Designing a minibinder against glutathione peroxidase

The surface of glutathione peroxidase mixes oily side chains with charged groups and exposed backbone, all normally bathed in water. The chemical problem for a binder is to cover enough nonpolar area to make displacing that water worthwhile, while offering a partner to the polar groups it buries.

The target sequence was: MFPRFACAALAASAVLAAPTEGPDRAPDDPTQVLSFTVNRIDGTPQRLEDYRGKVVMIVNVASKCGYTPQYADLQAVYEKYKDRGFVVLGFPANNFRNQEPGSNYEIAEFCTKEYGVTFPMFEKISVMGEDQHPLYKKLTGAPEPIGGPVRWNFQKYLVDRTGRVVGMIPTQVKPTDEAVEARIESLLAADPG

The starting design, a helical minibinder of 63 residues, was: DDLAGFTPEERREFARLFRAAMVINFPEELAAGRFSRETLRRMRRFRRRFLRGFRELVREMRQ

This is the structural model for those sequences.
């Protein structure tokens, strides 16, 4: 009925090891970016950890930018890859030339009506400065060459299935660019576990 | 010169962004420090596409 202490010692070892995450979930890993909860654009709290296991594209967006047509490209890659474990997470931000001044409601209506967006959209956040959201503090604080300030609207980050940010795609690079899709393909093909 | 017309700061920004993009698309090749001829061709195609996007951003920032 009672296991011996040798078994208890192994169990205690396993229990102590269980709270320490593997390399893909280490709590002080500067590339782990899914350890946040952010409100969806409708106000519903969303744990970003719920996207672990998927390849994730994180993008700051704006409704009144010359690059706003990239919503169509974001939607296209989302539709192409979502059934293979890819997701786009859109974060409205008003940090660049006041190009996202609307309310969350107005932004949600715009992206749905004008671009047919079906990927997850989040509440408007700040991507720089003193009020920078913790997610973006983590992204911009990531090791080189990923880290550094968000430079403009529609800057993108790729996160692998283990929650590690593994790439930064500048604004001018469309989500549908062949180099971006090749990277998405590679990340989708990587060890599903 | 495909960087003609950029300021020194713009050329520095291009180099930084391109380096980041290279890590994204060729992480294992960069770590190994050697590239096959095929890898070099892929890197050159990526650079051309990257420059096109960067040029548009520079135009936006000059407005």
């Amino acid at each position: 009925m009672f296991p011996r202490f040798a078994c208890a010692a192994l169990a205690a070892s396993a229990v102590l090891a269980a709270p320490t995450e593997g390399p893909d979930r280490a709590p002080d890993d500067p590339t782990q970016v899914l350890s946040f909860t952010v409100n969806r654009i409708d106000g519903t709290p969303q744990r970003l950890e719920d996207y672990r296991g998927k390849v994730v594209m994180i993008v700051n967006v704006a409704s009144k930018c010359g690059y706003t047509p990239q919503y169509a490209d974001l939607q296209a890659v989302y539709e192409k890859y979502k059934d293979r474990g890819f997701v786009v997470l859109g974060f409205p931000a008003n940090n660049f030339r006041n190009q996202e001044p609307g309310s969350n409601y107005e932004i949600a209506e715009f992206c749905t009506k004008e671009y047919g967006v079906t990927f997850p959209m989040f509440e408007k956040i700040s991507v720089m400065g003193e009020d920078q959201h913790p997610l973006y503090k983590k992204l911009t604080g990531a090791p080189e060459p990923i880290g550094g300030p968000v430079r403009w609207n529609f800057q993108k980050y790729l996160v692998d299935r283990t929650g590690r940010v593994v790439g930064m795609i500048p604004t001018q690079v469309k989500p549908t660019d062949e180099a971006v899709e090749a990277r998405i393909e590679s990340l989708l093909a990587a060890d599903p576990g | 010169d495909d960087l003609a017309g950029f300021t020194p700061e713009e050329r520095r920004e291009f180099a930084r962004l391109f380096r980041a993009a290279m890590v994204i698309n060729f992480p294992e090749e960069l770590a190994a420090g050697r590239f096959s001829r095929e890898t070099l061709r892929r890197m050159r195609r990526f650079r051309r596409r990257f420059l096109r996007g960067f040029r548009e951003l520079v135009r936006e920032m000059r407005q």

Nothing here was measured: the structures were computed, and every outcome came from evaluating the interface in those predictions. Each variant was built on the running best and compared with it. At the outset that was the starting design, which could not be placed on the target with confidence.

Variant 1. Tryptophan went in place of Arg49 and alanine in place of Gly53, both in the binder's third helix, where neither had a dependable contact. The pair was computed to be neutral, and the position of the binder remained uncertain. Tryptophan offers a broad surface for burial and alanine generally steadies a helix, but together they did not define an interface.

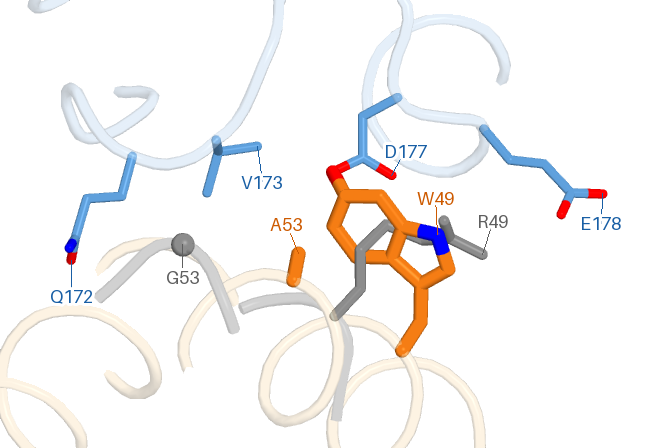
Tryptophan in place of Arg49 and alanine in place of Gly53 near target Gln172, Val173, Asp177 and Glu178, with old side chains gray, new ones orange and target residues blue. Each close-up shows one of several predicted models, with close polar atoms joined by dashes; the description keeps to bonds found in a majority of the models.

Variant 2. In the binder's first helix, glutamate was put in place of Leu17, which had no established partner on the target. The computed outcome was essentially unchanged. A carboxylate can form salt bridges and hydrogen bonds that leucine cannot, but with the binder still unplaced, none could be assigned.

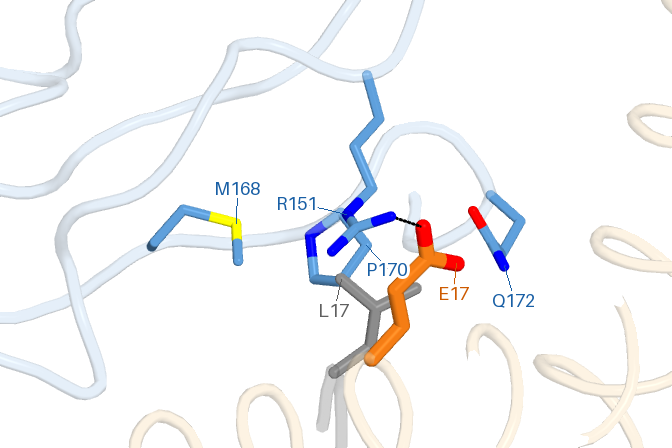
Glutamate in place of Leu17, with target Arg151, Met168, Pro170 and Gln172.

Variant 3. This variant had glutamate in place of Ala21 in the first helix and lysine in place of Gln63 at the binder's C-terminus. Neither original residue had a reliable contact. Together the swaps were computed to be unfavorable. Both added charge, but the model gave no trustworthy contacts to explain the decline or to show which swap caused it.

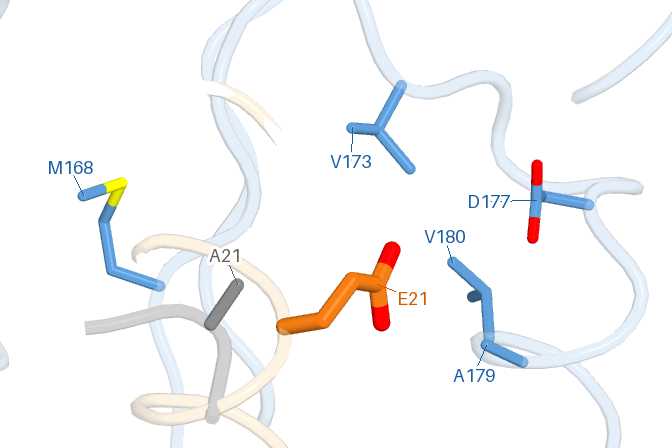
Glutamate in place of Ala21, with target Met168, Val173, Asp177, Ala179 and Val180.

Variant 4. Aspartate was tried in place of Phe54, a third-helix residue with no assignable contact. The swap was computed to be neutral, and the binding geometry stayed unresolved. Trading an aromatic ring for a small acid is chemically drastic, but there may have been little interface to lose.

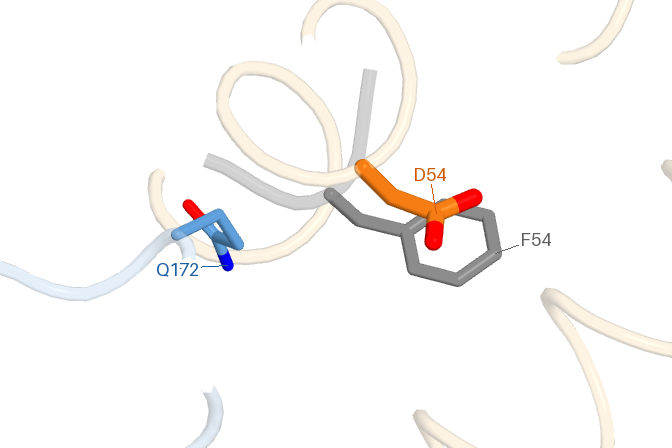
Aspartate in place of Phe54, with target Gln172.

Variant 5. Lysine in place of Arg49 kept the positive charge at a binder position that had no known partner, exchanging a flat guanidinium group for an amine. The computation showed no appreciable difference. No credible docking emerged, so the preferences of this position remained open.

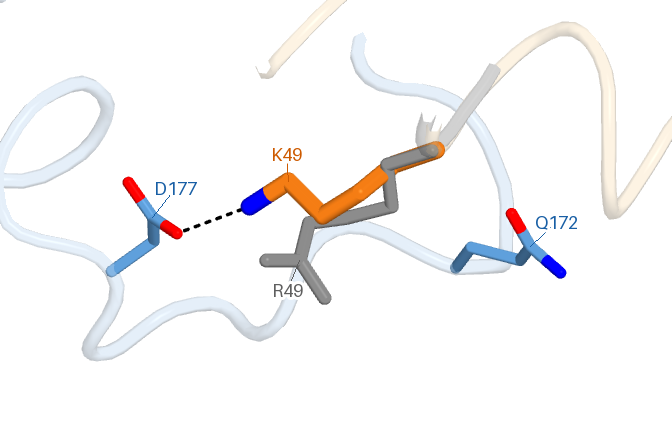
Lysine in place of Arg49 near target Gln172 and Asp177, with the old binder superimposed on the new pose.

Variant 6. Lysine went in place of Ala20 in the first helix, where the alanine's contacts were undetermined. This was computed to be neither favorable nor unfavorable. The long, charged side chain left the binder's placement as doubtful as before.

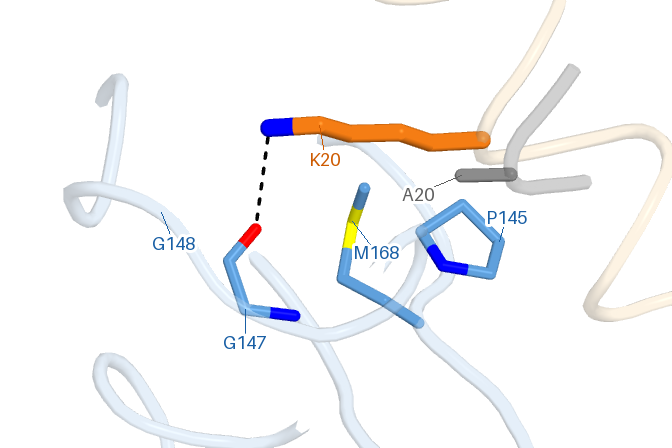
Lysine in place of Ala20, with target Pro145, Gly147, Gly148 and Met168.

Variant 7. Two polar binder residues without dependable contacts became hydrophobic, with phenylalanine in place of Arg19 in the first helix and leucine in place of the terminal Gln63. The combination was computed to be unfavorable. The extra nonpolar surface brought no settled interface, and the cause of the loss could not be traced to either swap.

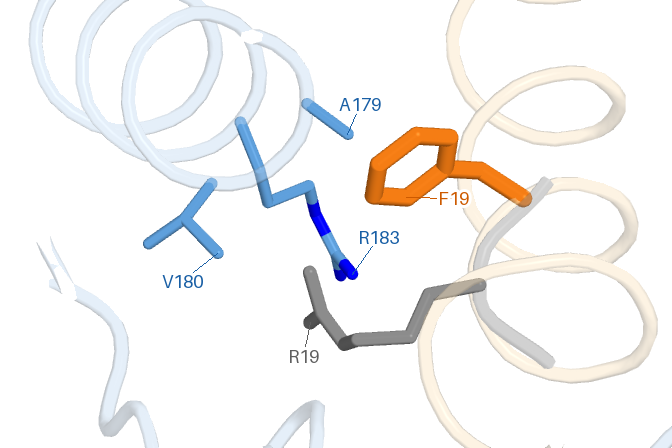
Phenylalanine in place of Arg19 near target Ala179, Val180 and Arg183, with the old binder superimposed on the new pose.

Variant 8. Alanine was put in place of Pro27 in the binder's second helix, and tyrosine in place of Glu56 in its third. Neither old residue could be matched to a target partner. The computed effect was unfavorable. Removing a proline frees the backbone and adding a tyrosine adds bulk, but the complex was too uncertain to show whether either mattered.

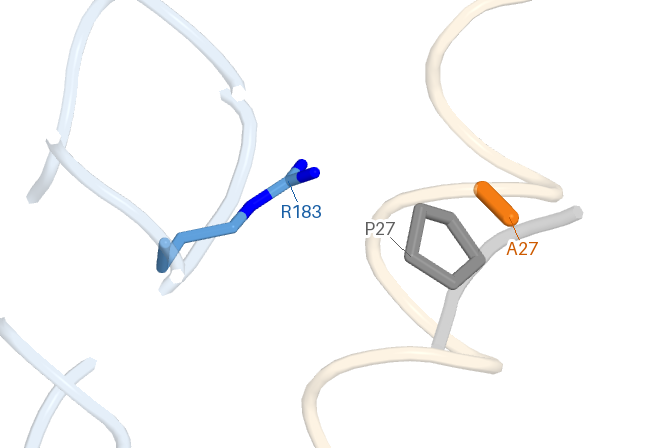
Alanine in place of Pro27, with target Arg183.

Variant 9. Glutamine in place of Arg45 and glutamate in place of Arg55 made the third helix considerably less positive. Neither arginine had a reliable contact. The result was computed to be about level with the running best. The binder still lacked a convincing orientation, which suggested that this shift in charge was not enough to give it one.

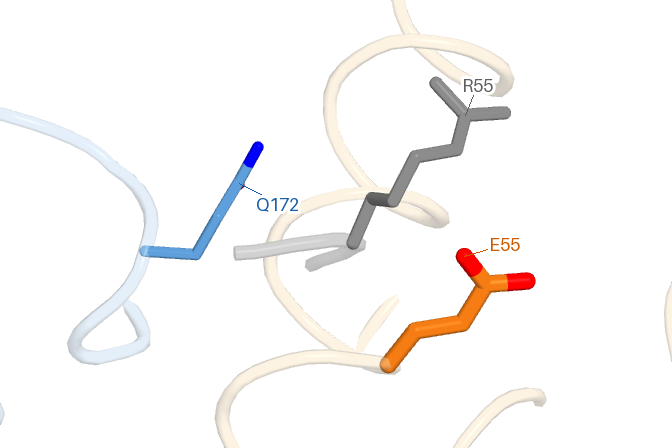
Glutamate in place of Arg55, with target Gln172.

Variant 10. Tyrosine was introduced in place of Arg52, another third-helix residue with no identifiable partner. In the computation this made no real difference. The new ring had no dependable contacts either, and the starting design remained the running best.

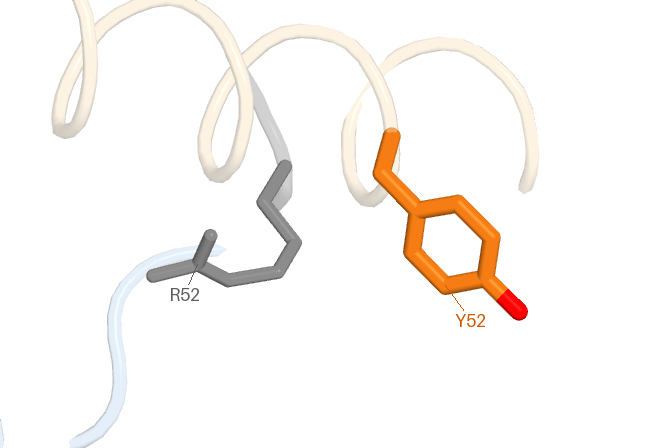
Tyrosine in place of Arg52, with no target residue near enough to be drawn.

Variant 11. Histidine went in place of Val23 in the first helix, and phenylalanine in place of Glu60 near the end of the third. Neither old residue had an established contact. The pair was computed to be strongly favorable, and both swaps were carried forward in a new running best. The binder now had a defined position, with its His23 resting on target Pro145 and its Phe60 against target Gly66, Tyr67 and Trp152. Flat rings pack well against proline, glycine and other aromatics, and phenylalanine is much easier to bury than glutamate. The two rings plausibly anchored separate helices, though their contributions could not be told apart.

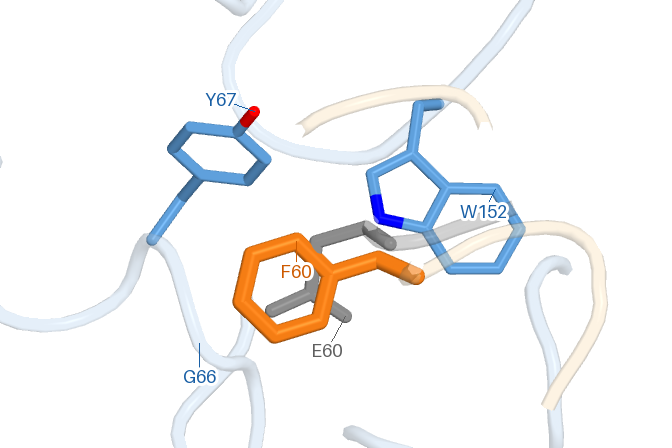
Phenylalanine in place of Glu60, with target Gly66, Tyr67 and Trp152.

Variant 12. The first helix received glutamate in place of Leu17 and threonine in place of Ile24. The leucine had touched target Pro170, while the isoleucine had lain against target Gly167, Ile169, Val180 and Arg183. This combination was computed to be favorable and became the running best. Binder Glu17 kept the Pro170 contact and added a salt bridge to target Arg151 and a hydrogen bond to target Gln172. Binder Thr24 sat on the target strand from Gly167 to Ile169, hydrogen bonding to the backbone of Met168, while its own backbone bonded to Arg183. Elsewhere, binder Phe26 reached target Ala179 and binder Arg49 paired with target Glu178, whereas binder Arg16 lost target Gly148 and Pro149, and binder Ala20 lost Met168. The likely benefit was that polar target groups gained partners without much sacrifice of packing. The same glutamate had been neutral in variant 2, but that binder had no settled position, so the comparison did not isolate either swap.

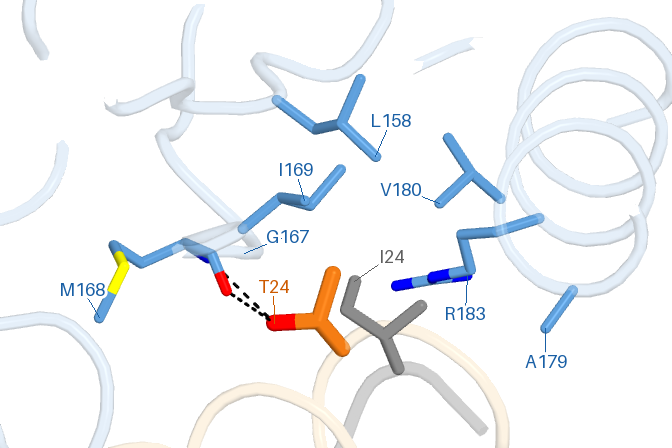
Threonine in place of Ile24, with target Leu158, Gly167, Met168, Ile169, Ala179, Val180 and Arg183.

Variant 13. Alanine was tested alone in place of Pro27, which in the running best leaned on target Arg183 from the start of the second helix. The swap was computed to be strongly unfavorable, and the binder could no longer be placed with confidence. Beyond its own contact, the rigid proline may have shaped the turn that presented the neighboring binder residues to the target. That reading was consistent with variant 8, although a second swap had clouded that result.

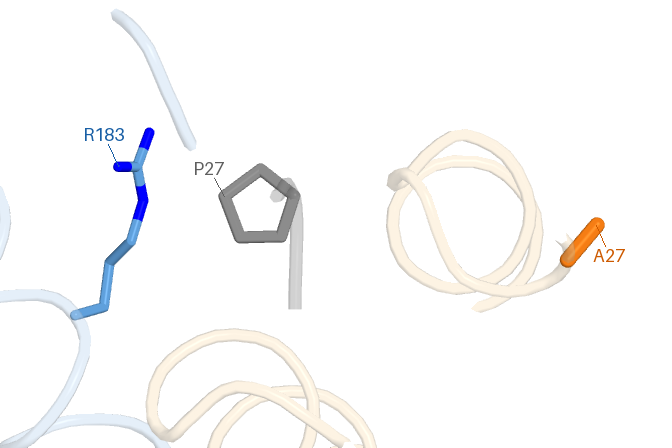
Alanine in place of Pro27 beside target Arg183, with the variant superimposed on the earlier design's pose.

Variant 14. Leucine was put in place of Asn25, at the end of the first helix, where the asparagine had touched target Ala179 and Val180. The computed outcome was favorable, making this the new running best. Binder Leu25 retained those contacts and extended to target Ile169 and Arg183, although binder Leu57 lost contact with target Thr171. An amide finds little to hydrogen bond with among alanine, valine and isoleucine side chains, so leucine probably suited this oily patch between strand and helix better.

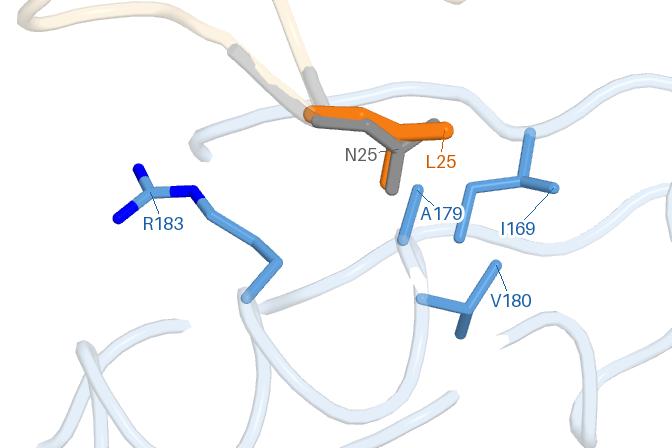
Leucine in place of Asn25, with target Ile169, Ala179, Val180 and Arg183.

Variant 15. Near the binder's C-terminus, tyrosine went in place of Phe60 and valine in place of Gln63. The phenylalanine had packed against target Tyr67, and both old residues had made backbone hydrogen bonds to target Arg97. The pair was computed to be neutral and was not kept. Binder Tyr60 preserved its Arg97 bond, contacted target Cys65, Gly66, Tyr67 and Trp152, and hydrogen bonded to target Gln99 and the Gly66 backbone. Binder Leu57 regained Thr171, but Val63 only grazed Arg97. Gains and losses may have canceled, or the new hydrogen bonds may merely have replaced bonds to water.

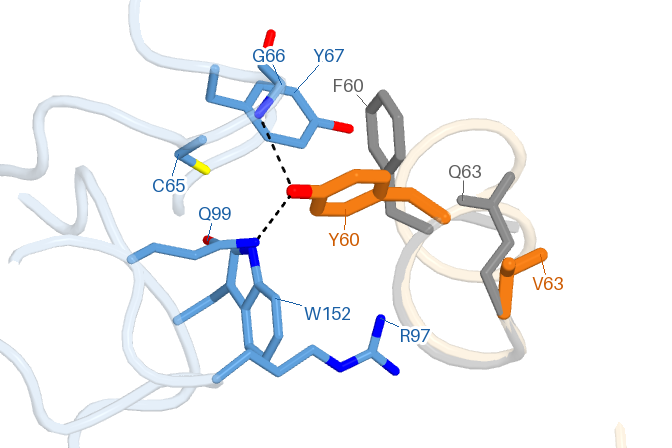
Tyrosine in place of Phe60 and valine in place of Gln63 near target Cys65, Gly66, Tyr67, Arg97, Gln99 and Trp152, with the old binder superimposed on the new pose.

Variant 16. This variant carried tyrosine in place of Arg19 in the first helix and leucine in place of Glu56 in the third. The arginine had only brushed target Pro145, and the glutamate had scarcely reached target Tyr67. The computed standing hardly moved, so the running best stayed. Binder Tyr19 now packed against Pro145 and binder Leu56 against Tyr67. Both target residues already had partners in the binder, so further cover at the rim perhaps added little.

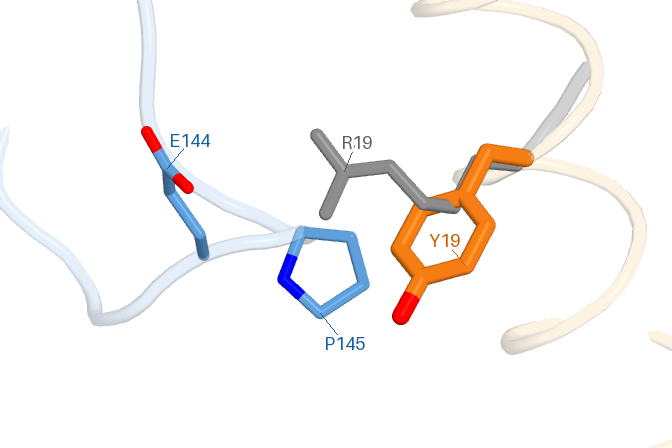
Tyrosine in place of Arg19, with target Glu144 and Pro145.

The best design overall was variant 14, which combined Glu17, His23, Thr24, Leu25 and Phe60. It was computed to be far more favorable than the start and had a confidently predicted interface.

Its sequence was: DDLAGFTPEERREFAREFRAAMHTLFPEELAAGRFSRETLRRMRRFRRRFLRGFRELVRFMRQ

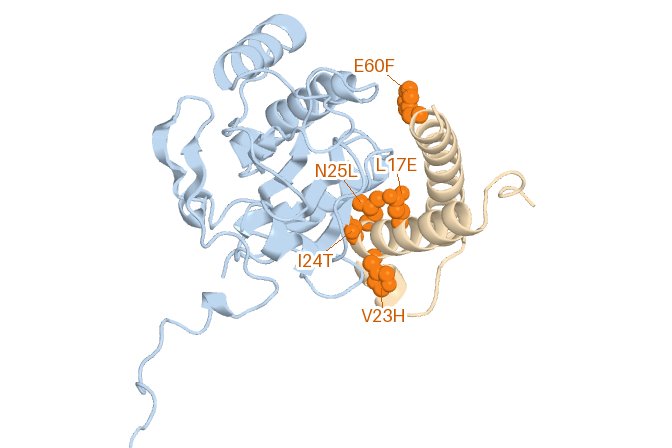
The final complex, with the target pale blue, the binder pale orange and the side chains that differ from the start shown as orange spheres.

For this target, the predictions favored rings at binder positions 23 and 60, the first against target Pro145 and the second against the patch around target Tyr67, where tyrosine also appeared tolerable. They favored a hydrophobic side chain at binder position 25 for target Ile169, Ala179 and Val180, and proline at position 27 beside target Arg183. Polar residues were preferred where they had specific partners, as a pair of swaps suggested: an acid at position 17 for target Arg151 and Gln172, and a small hydroxyl side chain at position 24 for the Met168 backbone.

The third helix supplied further modelled contacts whose individual value was not established. Binder Phe46 and Phe50 covered the region around target Val173, binder Leu57 and Met61 met target Trp152, binder Arg49 paired with target Asp177 and Glu178, and the C-terminal backbone bonded to target Arg97. The predictions argued most clearly against giving up binder Pro27, and also against leaving a polar amide in the oily patch at position 25. They offered no reward for the extra nonpolar bulk tried at the rim, so additional contacts alone were no guide to stronger predicted binding.